Student: The target is an HTH cro/C1-type domain-containing protein from Pyramidobacter, possibly just one domain of it: MLTVVRFERLRRDVSVKDLAARTGVDAGRYRNFERGDKYRKLNDAELEGVAKCLSIPREMFADAKGAPRMMA

The starting design is an antibody Fv: VH: EVQLVESGGGLVKPGGSLRLSCAASGFTFRSYSMHWVRQAPGKGLEWVSSIVAGSSRTYYADSVKGRFTISRDNSGNSLFLQMNSLRVEDTAVYYCARQVYTISSGHVYPYIDNWGQGTLVTVSS VL: QSVLTQTPSASGTPGQRVTISCSGSRSLMRKNAFYWFQQFPGAAPQLLIYRNDTRASGVPARFSGSKSDTSASLAISGLRSEDEAHYYCAAMDFSANSVVFGGGTKVTVL

Backbone model:
Amino acid sequence: MLTVVRFERLRRDVSVKDLAARTGVDAGRYRNFERGDKYRKLNDAELEGVAKCLSIPREMFADAKGAPRMMA
Amino acid sequence: EVQLVESGGGLVKPGGSLRLSCAASGFTFRSYSMHWVRQAPGKGLEWVSSIVAGSSRTYYADSVKGRFTISRDNSGNSLFLQMNSLRVEDTAVYYCARQVYTISSGHVYPYIDNWGQGTLVTVSS
Amino acid sequence: QSVLTQTPSASGTPGQRVTISCSGSRSLMRKNAFYWFQQFPGAAPQLLIYRNDTRASGVPARFSGSKSDTSASLAISGLRSEDEAHYYCAAMDFSANSVVFGGGTKVTVL
């Protein structure tokens, strides 16, 4: 299943390692979030960092609870 | 209201070049991925190229890769298609189109919601 | 490159129901929502249906969309002469970062 944040990261040619370095988000936490395998959430500061890194609105890739949205 | 207006079409010989423009208004242009879609006379719609919002990333149909270049000027609210090495089969009406998204039940649905009127490109001897 | 196959034509008399189908690979059909455009002669396409079954603003209720694992469908109930147009299905192809259009269906009102 493809999360919005994974789709937008990949099509912008941004690696997880580079995203983690730019945002300060733990790479493992980010990988779990972008996989959407479980109730993996990011907090507000982490979500804002990802939004700025990818130049997308946070509501596009995460819900109000900080859970990842899926592409459909 | 959202408006997209294409220009720059015309008659050109095979091997020639042409640059299309699309003027956008009524929305925050820089925030949207944009597409070029073409339609040969009497034929269906064919996706040509896209440019990603907030990024320099571009994508092309195999039929135009290496010959066409999509670009945008966000401060000038304009989308462009540089067409080089034109072929007779590139003859078509060229549309610019805006990509949007909607959210439902935790899912994001991208789609095209608005088209320009089109500009005709004719490639002929 | 992904392909969407549409019925090439459909016809009906005023008041009848016309159904248009659109199909592609199993992967495309399962992973993607579909949307539909109406195009009158000499005009640009206009959005008719998005998210498989949701009508765009201003689209009459006689237009409806649906999707299964194997196909997407557009139905026009209570067919009217002004519905004579070409209809295109489309999907975003996330793996190719592109848009796939069906070949189009010409609807004729007899």

How does it sit on the target?

Tutor: All structures and effects here come from computation, not from experiment. Numbering is sequential along each chain, and binder residues are marked VH or VL.

CDR-H2 lies against target Arg11, Arg12 and Asp13, at the end of a helix. CDR-H3 runs along the target's tail, Arg69 to Ala72, pairing backbone with backbone, and also reaches target Val4 and Met60. VL Phe94 rests where the target's two ends meet. Each variant is built on and compared with the baseline, the best design so far.

Student: What does VH Asp113Arg do?

Tutor: This CDR-H3 aspartate has no lasting contact with the target. The mutation is predicted to destabilize the complex greatly, leaving no reliable pose. Direct contacts don't explain that, though a long, positive side chain might disturb the loop's base.

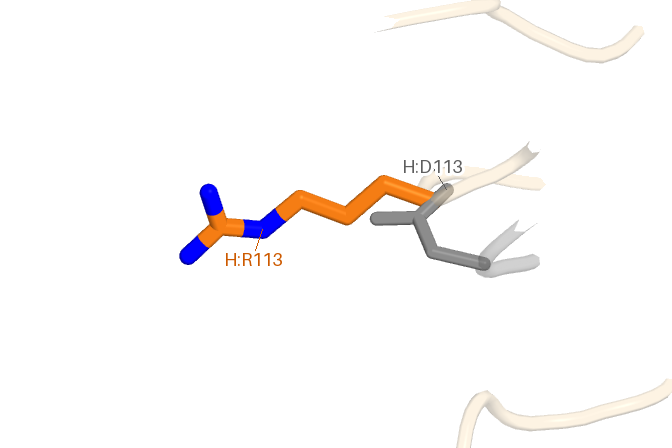
VH Asp113Arg, with the old side chain gray and the new one orange; target residues, blue in close-ups, are too distant to appear here. Here and below, any dashes link polar atoms that lie close in one sampled model; only those that persist from model to model count as bonds in the text.

Student: And VH Arg57Tyr?

Tutor: The arginine, in CDR-H2, leans on target Arg12 and Asp13. With tyrosine, the design is expected to be a much weaker binder. Its placement becomes uncertain, perhaps because a rigid ring fits poorly against the helix end.

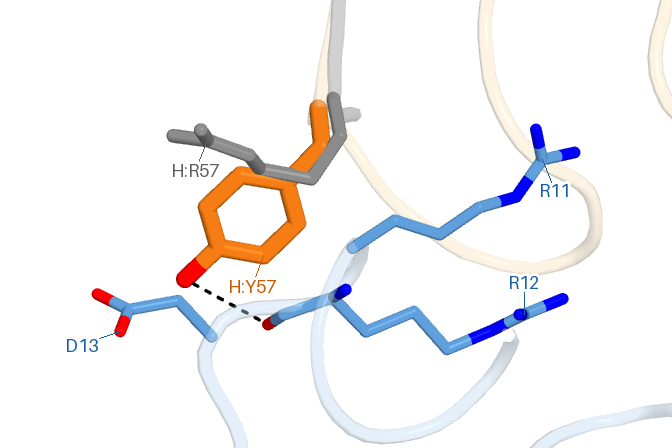
VH Arg57Tyr beside target Arg11, Arg12 and Asp13.

Student: What about reversing that charge with VH Arg57Asp?

Tutor: That variant is far inferior by the score and has no dependable pose. An acid might seem to suit target Arg12, but target Asp13 could repel it.

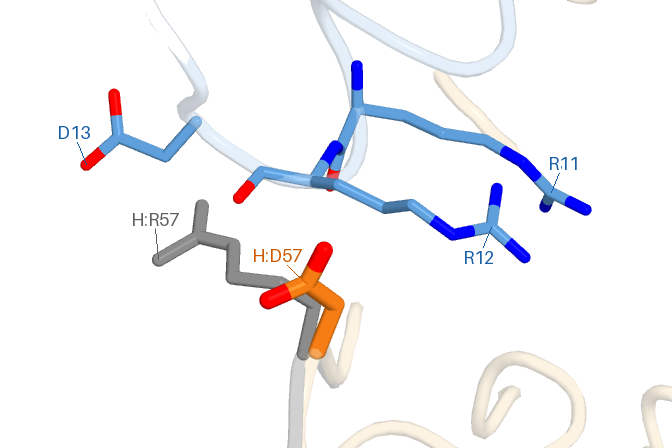
VH Arg57Asp, laid onto the baseline pose, with target Arg11, Arg12 and Asp13.

Student: How does VH Ser33Tyr fare?

Tutor: This CDR-H1 serine hydrogen-bonds to target Arg11. The variant is expected to be a weaker binder, and its contacts can't be assigned with confidence. There may be too little room for a ring.

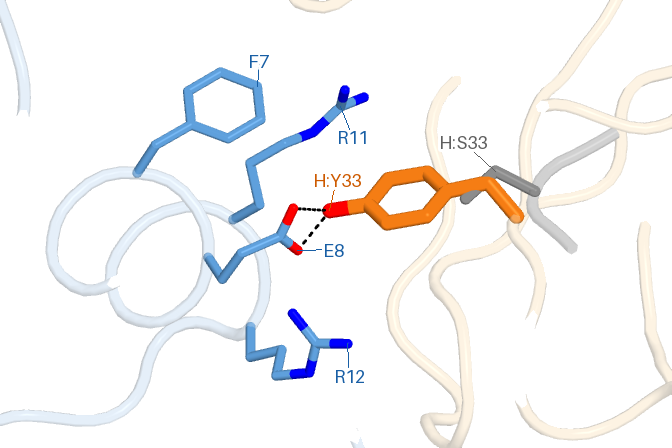
VH Ser33Tyr with target Phe7, Glu8, Arg11 and Arg12.

Student: And VH Tyr59Ala, in CDR-H2?

Tutor: The tyrosine lies against target Arg11 and hydrogen-bonds to its backbone. Alanine is predicted to destabilize the complex severely. No trustworthy pose remains, plausibly because a methyl group replaces neither the ring's surface nor its hydroxyl.

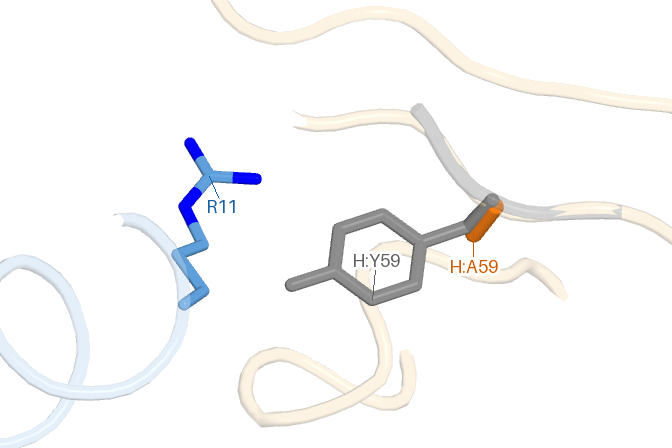
VH Tyr59Ala, laid onto the baseline pose, with target Arg11.

Student: What happens with VH Val108Tyr?

Tutor: This CDR-H3 valine nestles against target Val4 and Arg69, while its backbone pairs with target Met70 and Ala72. By the score, tyrosine is far inferior, and the binding geometry is unresolved. Its bulk probably pries the paired backbones apart.

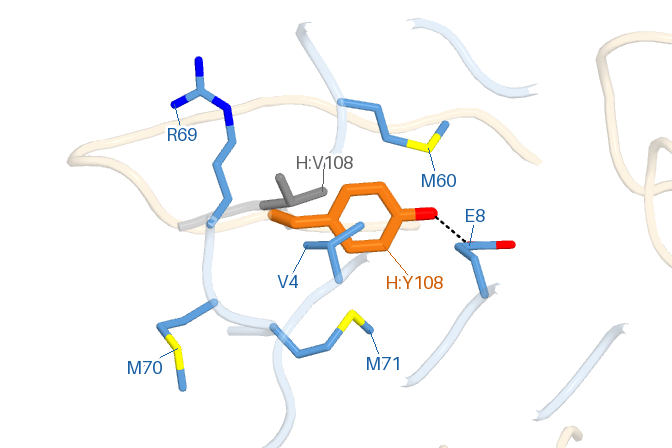
VH Val108Tyr among target Val4, Glu8, Met60, Arg69, Met70 and Met71.

Student: On the other chain, what about VL Asn97His?

Tutor: The asparagine, in CDR-L3, only grazes target Phe7 and Arg11. The variant is expected to be a much weaker binder, with no settled placement. Such faint contacts hardly explain it, although the ring may crowd the site.

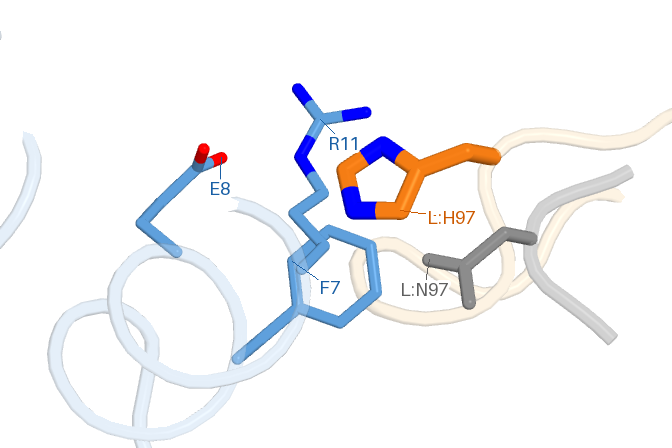
VL Asn97His, laid onto the baseline pose, with target Phe7, Glu8 and Arg11.

Student: What does VH Arg57Ser do?

Tutor: It replaces the arginine lying against target Arg12 and Asp13. This mutation is predicted to stabilize the complex, and it enters the baseline. Serine hydrogen-bonds to the backbone of target Arg11, while VH Ser33 loses its bond to that residue. Given the tyrosine and aspartate results, the site seems to prefer something small, polar and uncharged.

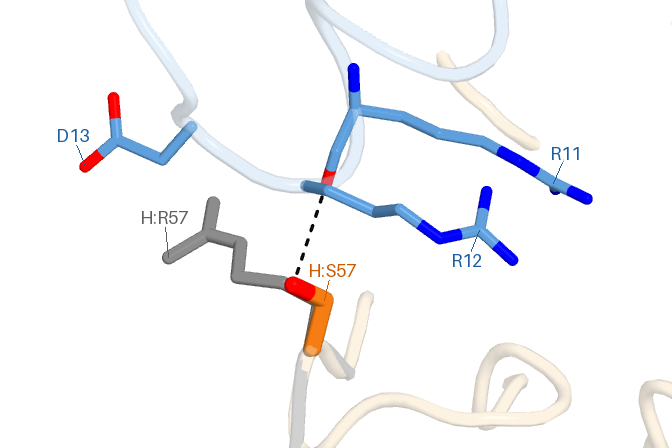
VH Arg57Ser beside target Arg11, Arg12 and Asp13.

Student: And nearby, VH Val52Gln?

Tutor: In this baseline the valine sits against target Arg11. Glutamine is far inferior by the score and yields no credible pose. A compact nonpolar group likely suits the arginine's hydrocarbon stem better than a longer amide does.

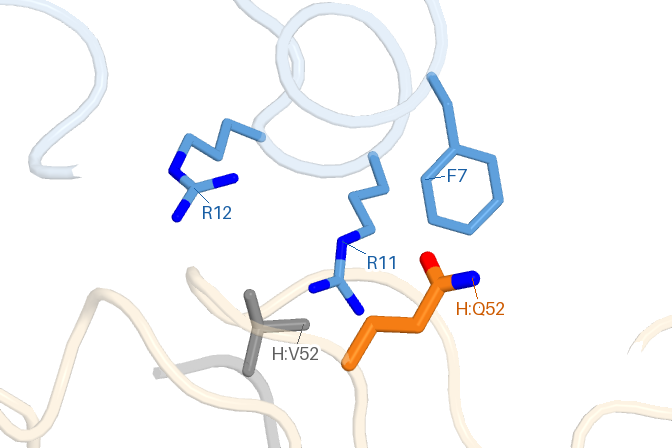
VH Val52Gln with target Phe7, Arg11 and Arg12.

Student: How about VH Tyr109Val?

Tutor: This CDR-H3 ring covers target Ala72. The variant is expected to be a weaker binder. Valine scarcely reaches that alanine, and the lost packing apparently outweighs a restored hydrogen bond between VH Ser33 and target Arg11.

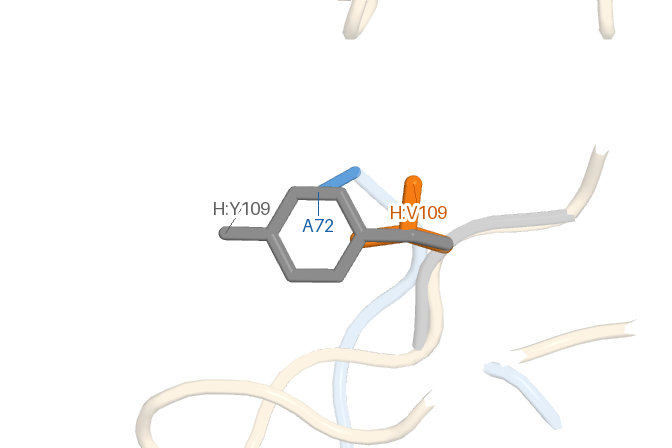
VH Tyr109Val beside target Ala72.

Student: What about VH Ile103Met, in the same loop?

Tutor: Isoleucine rests on target Arg69. Methionine is predicted to destabilize the complex greatly. It keeps that contact and adds target Glu59, so the contacts don't explain the result. A stiffer, branched side chain may hold the loop better.

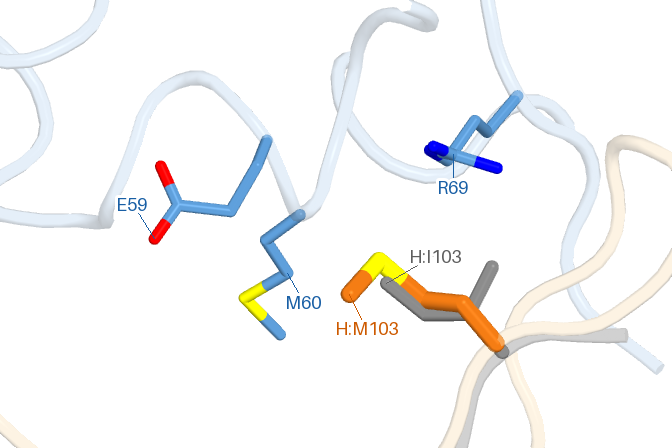
VH Ile103Met with target Glu59, Met60 and Arg69.

Student: And VH Ser55Glu?

Tutor: This CDR-H2 serine just brushes target Arg12. The variant is far inferior by the score. Glutamate finds no steady partner on the target, so no salt bridge forms. Elsewhere, VH Ser33 and VH Tyr101 gain hydrogen bonds to target Arg11 and Glu8 respectively, but VL Phe94 loses touch with target Ala72. The interface may be shifting unfavorably.

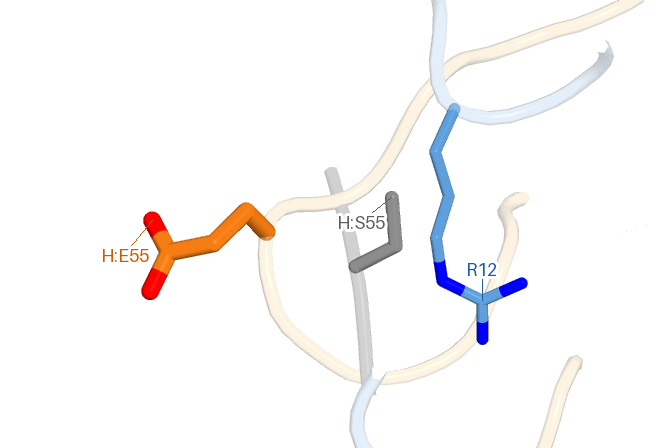
VH Ser55Glu with target Arg12.

Student: What does VH Gly106Ser do?

Tutor: The glycine, in CDR-H3, bonds backbone to backbone with target Met70. With serine, the design is expected to be a stronger binder and becomes the baseline. That bond persists, and the backbone of VH Ser105 gains one to target Arg69. Serine is less flexible than glycine and may steady the loop in a suitable shape.

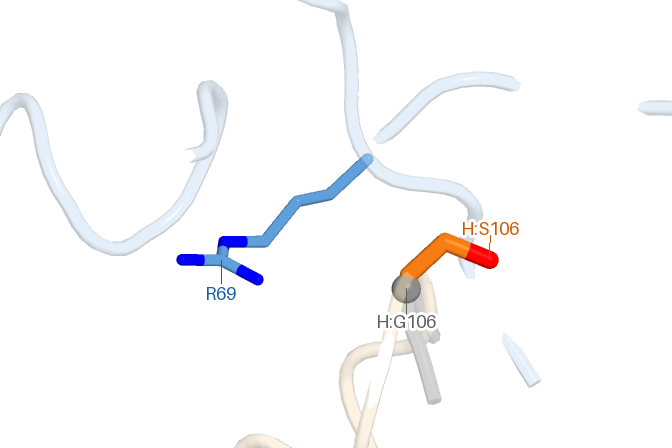
VH Gly106Ser near target Arg69.

Student: How does VH Tyr101Ile fare?

Tutor: This CDR-H3 tyrosine presses on target Met60. Isoleucine is predicted to destabilize the complex severely, and no pose can be trusted. Methionine often packs well on aromatic rings, which a shorter, branched side chain may be unable to mimic.

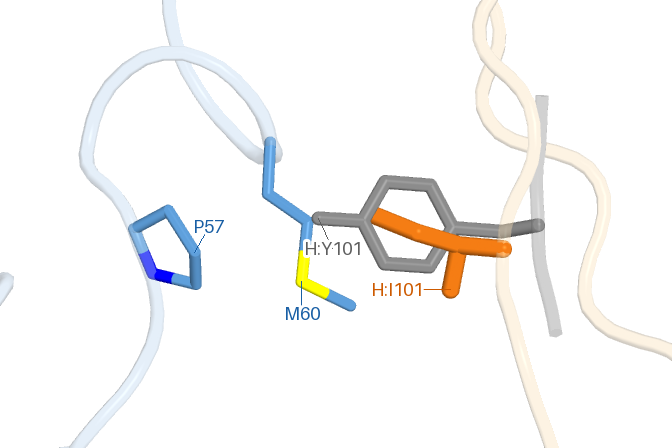
VH Tyr101Ile with target Pro57 and Met60.

Student: And VH Asp113Leu?

Tutor: The aspartate still has no steady target contact. The variant is about level by the score, so the baseline stays. Leucine doesn't engage the target either. The negative charge thus seems dispensable, suggesting that the earlier trouble comes from arginine's positive charge or length.

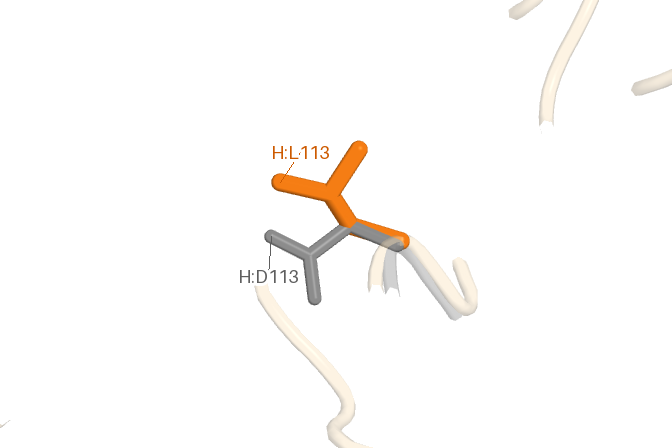
VH Asp113Leu, with no target residue near enough to draw.

Student: What about VL Phe94Gln?

Tutor: This CDR-L3 ring sits among target Leu2, Phe7, Met71 and Ala72. Glutamine is expected to make a much weaker binder. It still meets target Phe7 and Met71 and hydrogen-bonds to the backbone of target Ala72, while VL Lys31 reaches target Met1. However, the contact with target Leu2 goes, as does a backbone bond between VL Ala33 and target Ala72. An amide is probably a poor filling for this hydrophobic patch.

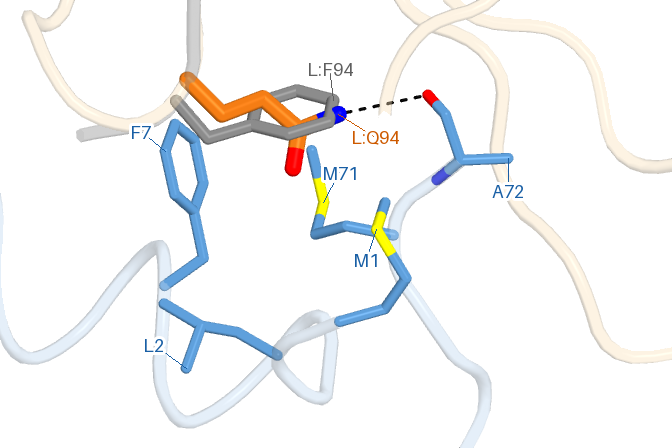
VL Phe94Gln among target Met1, Leu2, Phe7, Met71 and Ala72.

Student: What happens with VH Gln99Glu?

Tutor: The glutamine, in CDR-H3, makes only glancing contact with target Arg11. The variant is superior by the score and becomes the baseline. Glutamate forms a salt bridge with that arginine, likely helping because it adds a complementary charge with almost no change in shape.

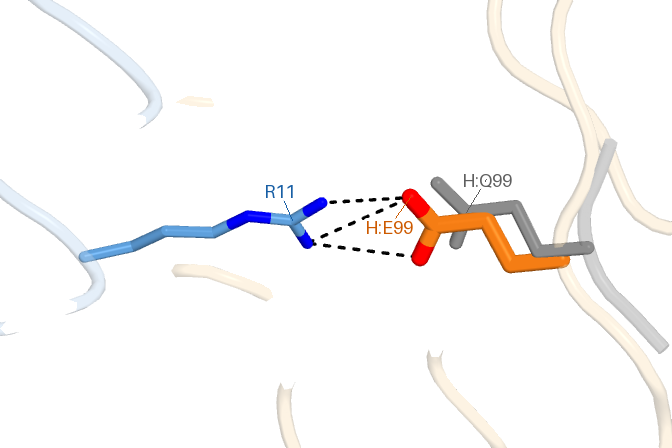
VH Gln99Glu beside target Arg11.

Student: And VH Tyr101Gln?

Tutor: This again removes the ring on target Met60, and it is predicted to destabilize the complex greatly. Glutamine still touches that methionine and hydrogen-bonds to target Glu8, but the backbone bond between VL Ala33 and target Ala72 is lost. Together with the isoleucine result, this suggests that the broad aromatic face matters.

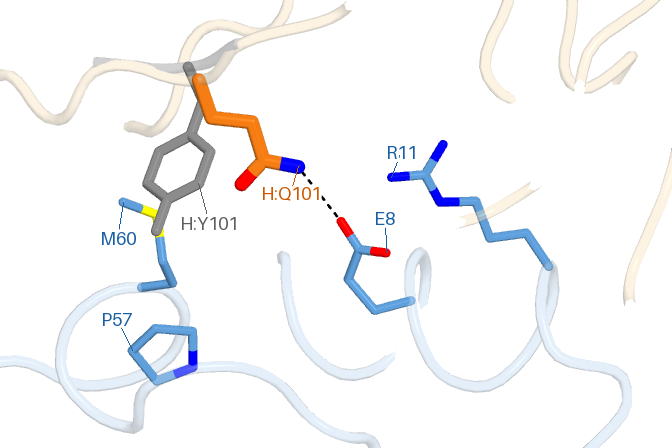
VH Tyr101Gln with target Glu8, Arg11, Pro57 and Met60.

Student: Which design is best overall?

Tutor: The one carrying VH Arg57Ser, Gly106Ser and Gln99Glu. It is expected to be a much stronger binder than the start, and its interface is modelled with confidence.

Its sequence is: VH: EVQLVESGGGLVKPGGSLRLSCAASGFTFRSYSMHWVRQAPGKGLEWVSSIVAGSSSTYYADSVKGRFTISRDNSGNSLFLQMNSLRVEDTAVYYCAREVYTISSSHVYPYIDNWGQGTLVTVSS VL: QSVLTQTPSASGTPGQRVTISCSGSRSLMRKNAFYWFQQFPGAAPQLLIYRNDTRASGVPARFSGSKSDTSASLAISGLRSEDEAHYYCAAMDFSANSVVFGGGTKVTVL

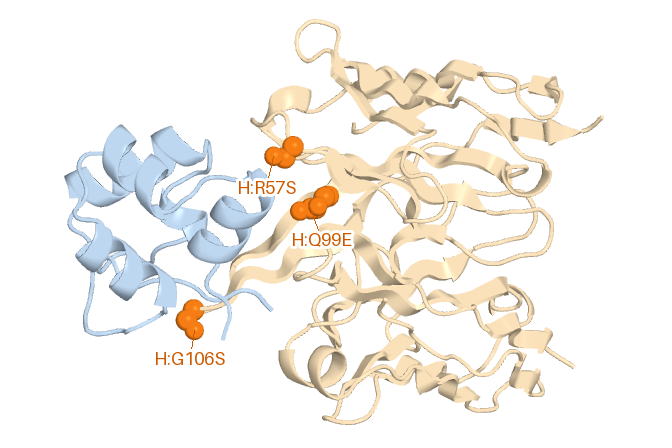
The final complex, with the target pale blue, the binder pale orange and the side chains from VH Arg57Ser, Gly106Ser and Gln99Glu as orange spheres.

Student: So what does this target want from a binder?

Tutor: The predictions favor surrounding target Arg11 with a salt bridge from VH Glu99, packing from VH Val52 and Tyr59, and hydrogen bonds to its backbone from VH Tyr59 and a small, neutral VH Ser57. Along the target's tail, they favor backbone pairing through VH Ser106 and a compact VH Val108, supported by branched VH Ile103. Aromatic rings are preferred at VH 101 against target Met60, at VH 109 against target Ala72, and at VL 94 in the hydrophobic patch.

They disfavor bulky rings at VH 33, 57 and 108 and at VL 97, acids at VH 55 and 57, and arginine at VH 113. They also argue against trading an aromatic contact for a hydrogen bond, or assuming that an acid near a target arginine will pair with it.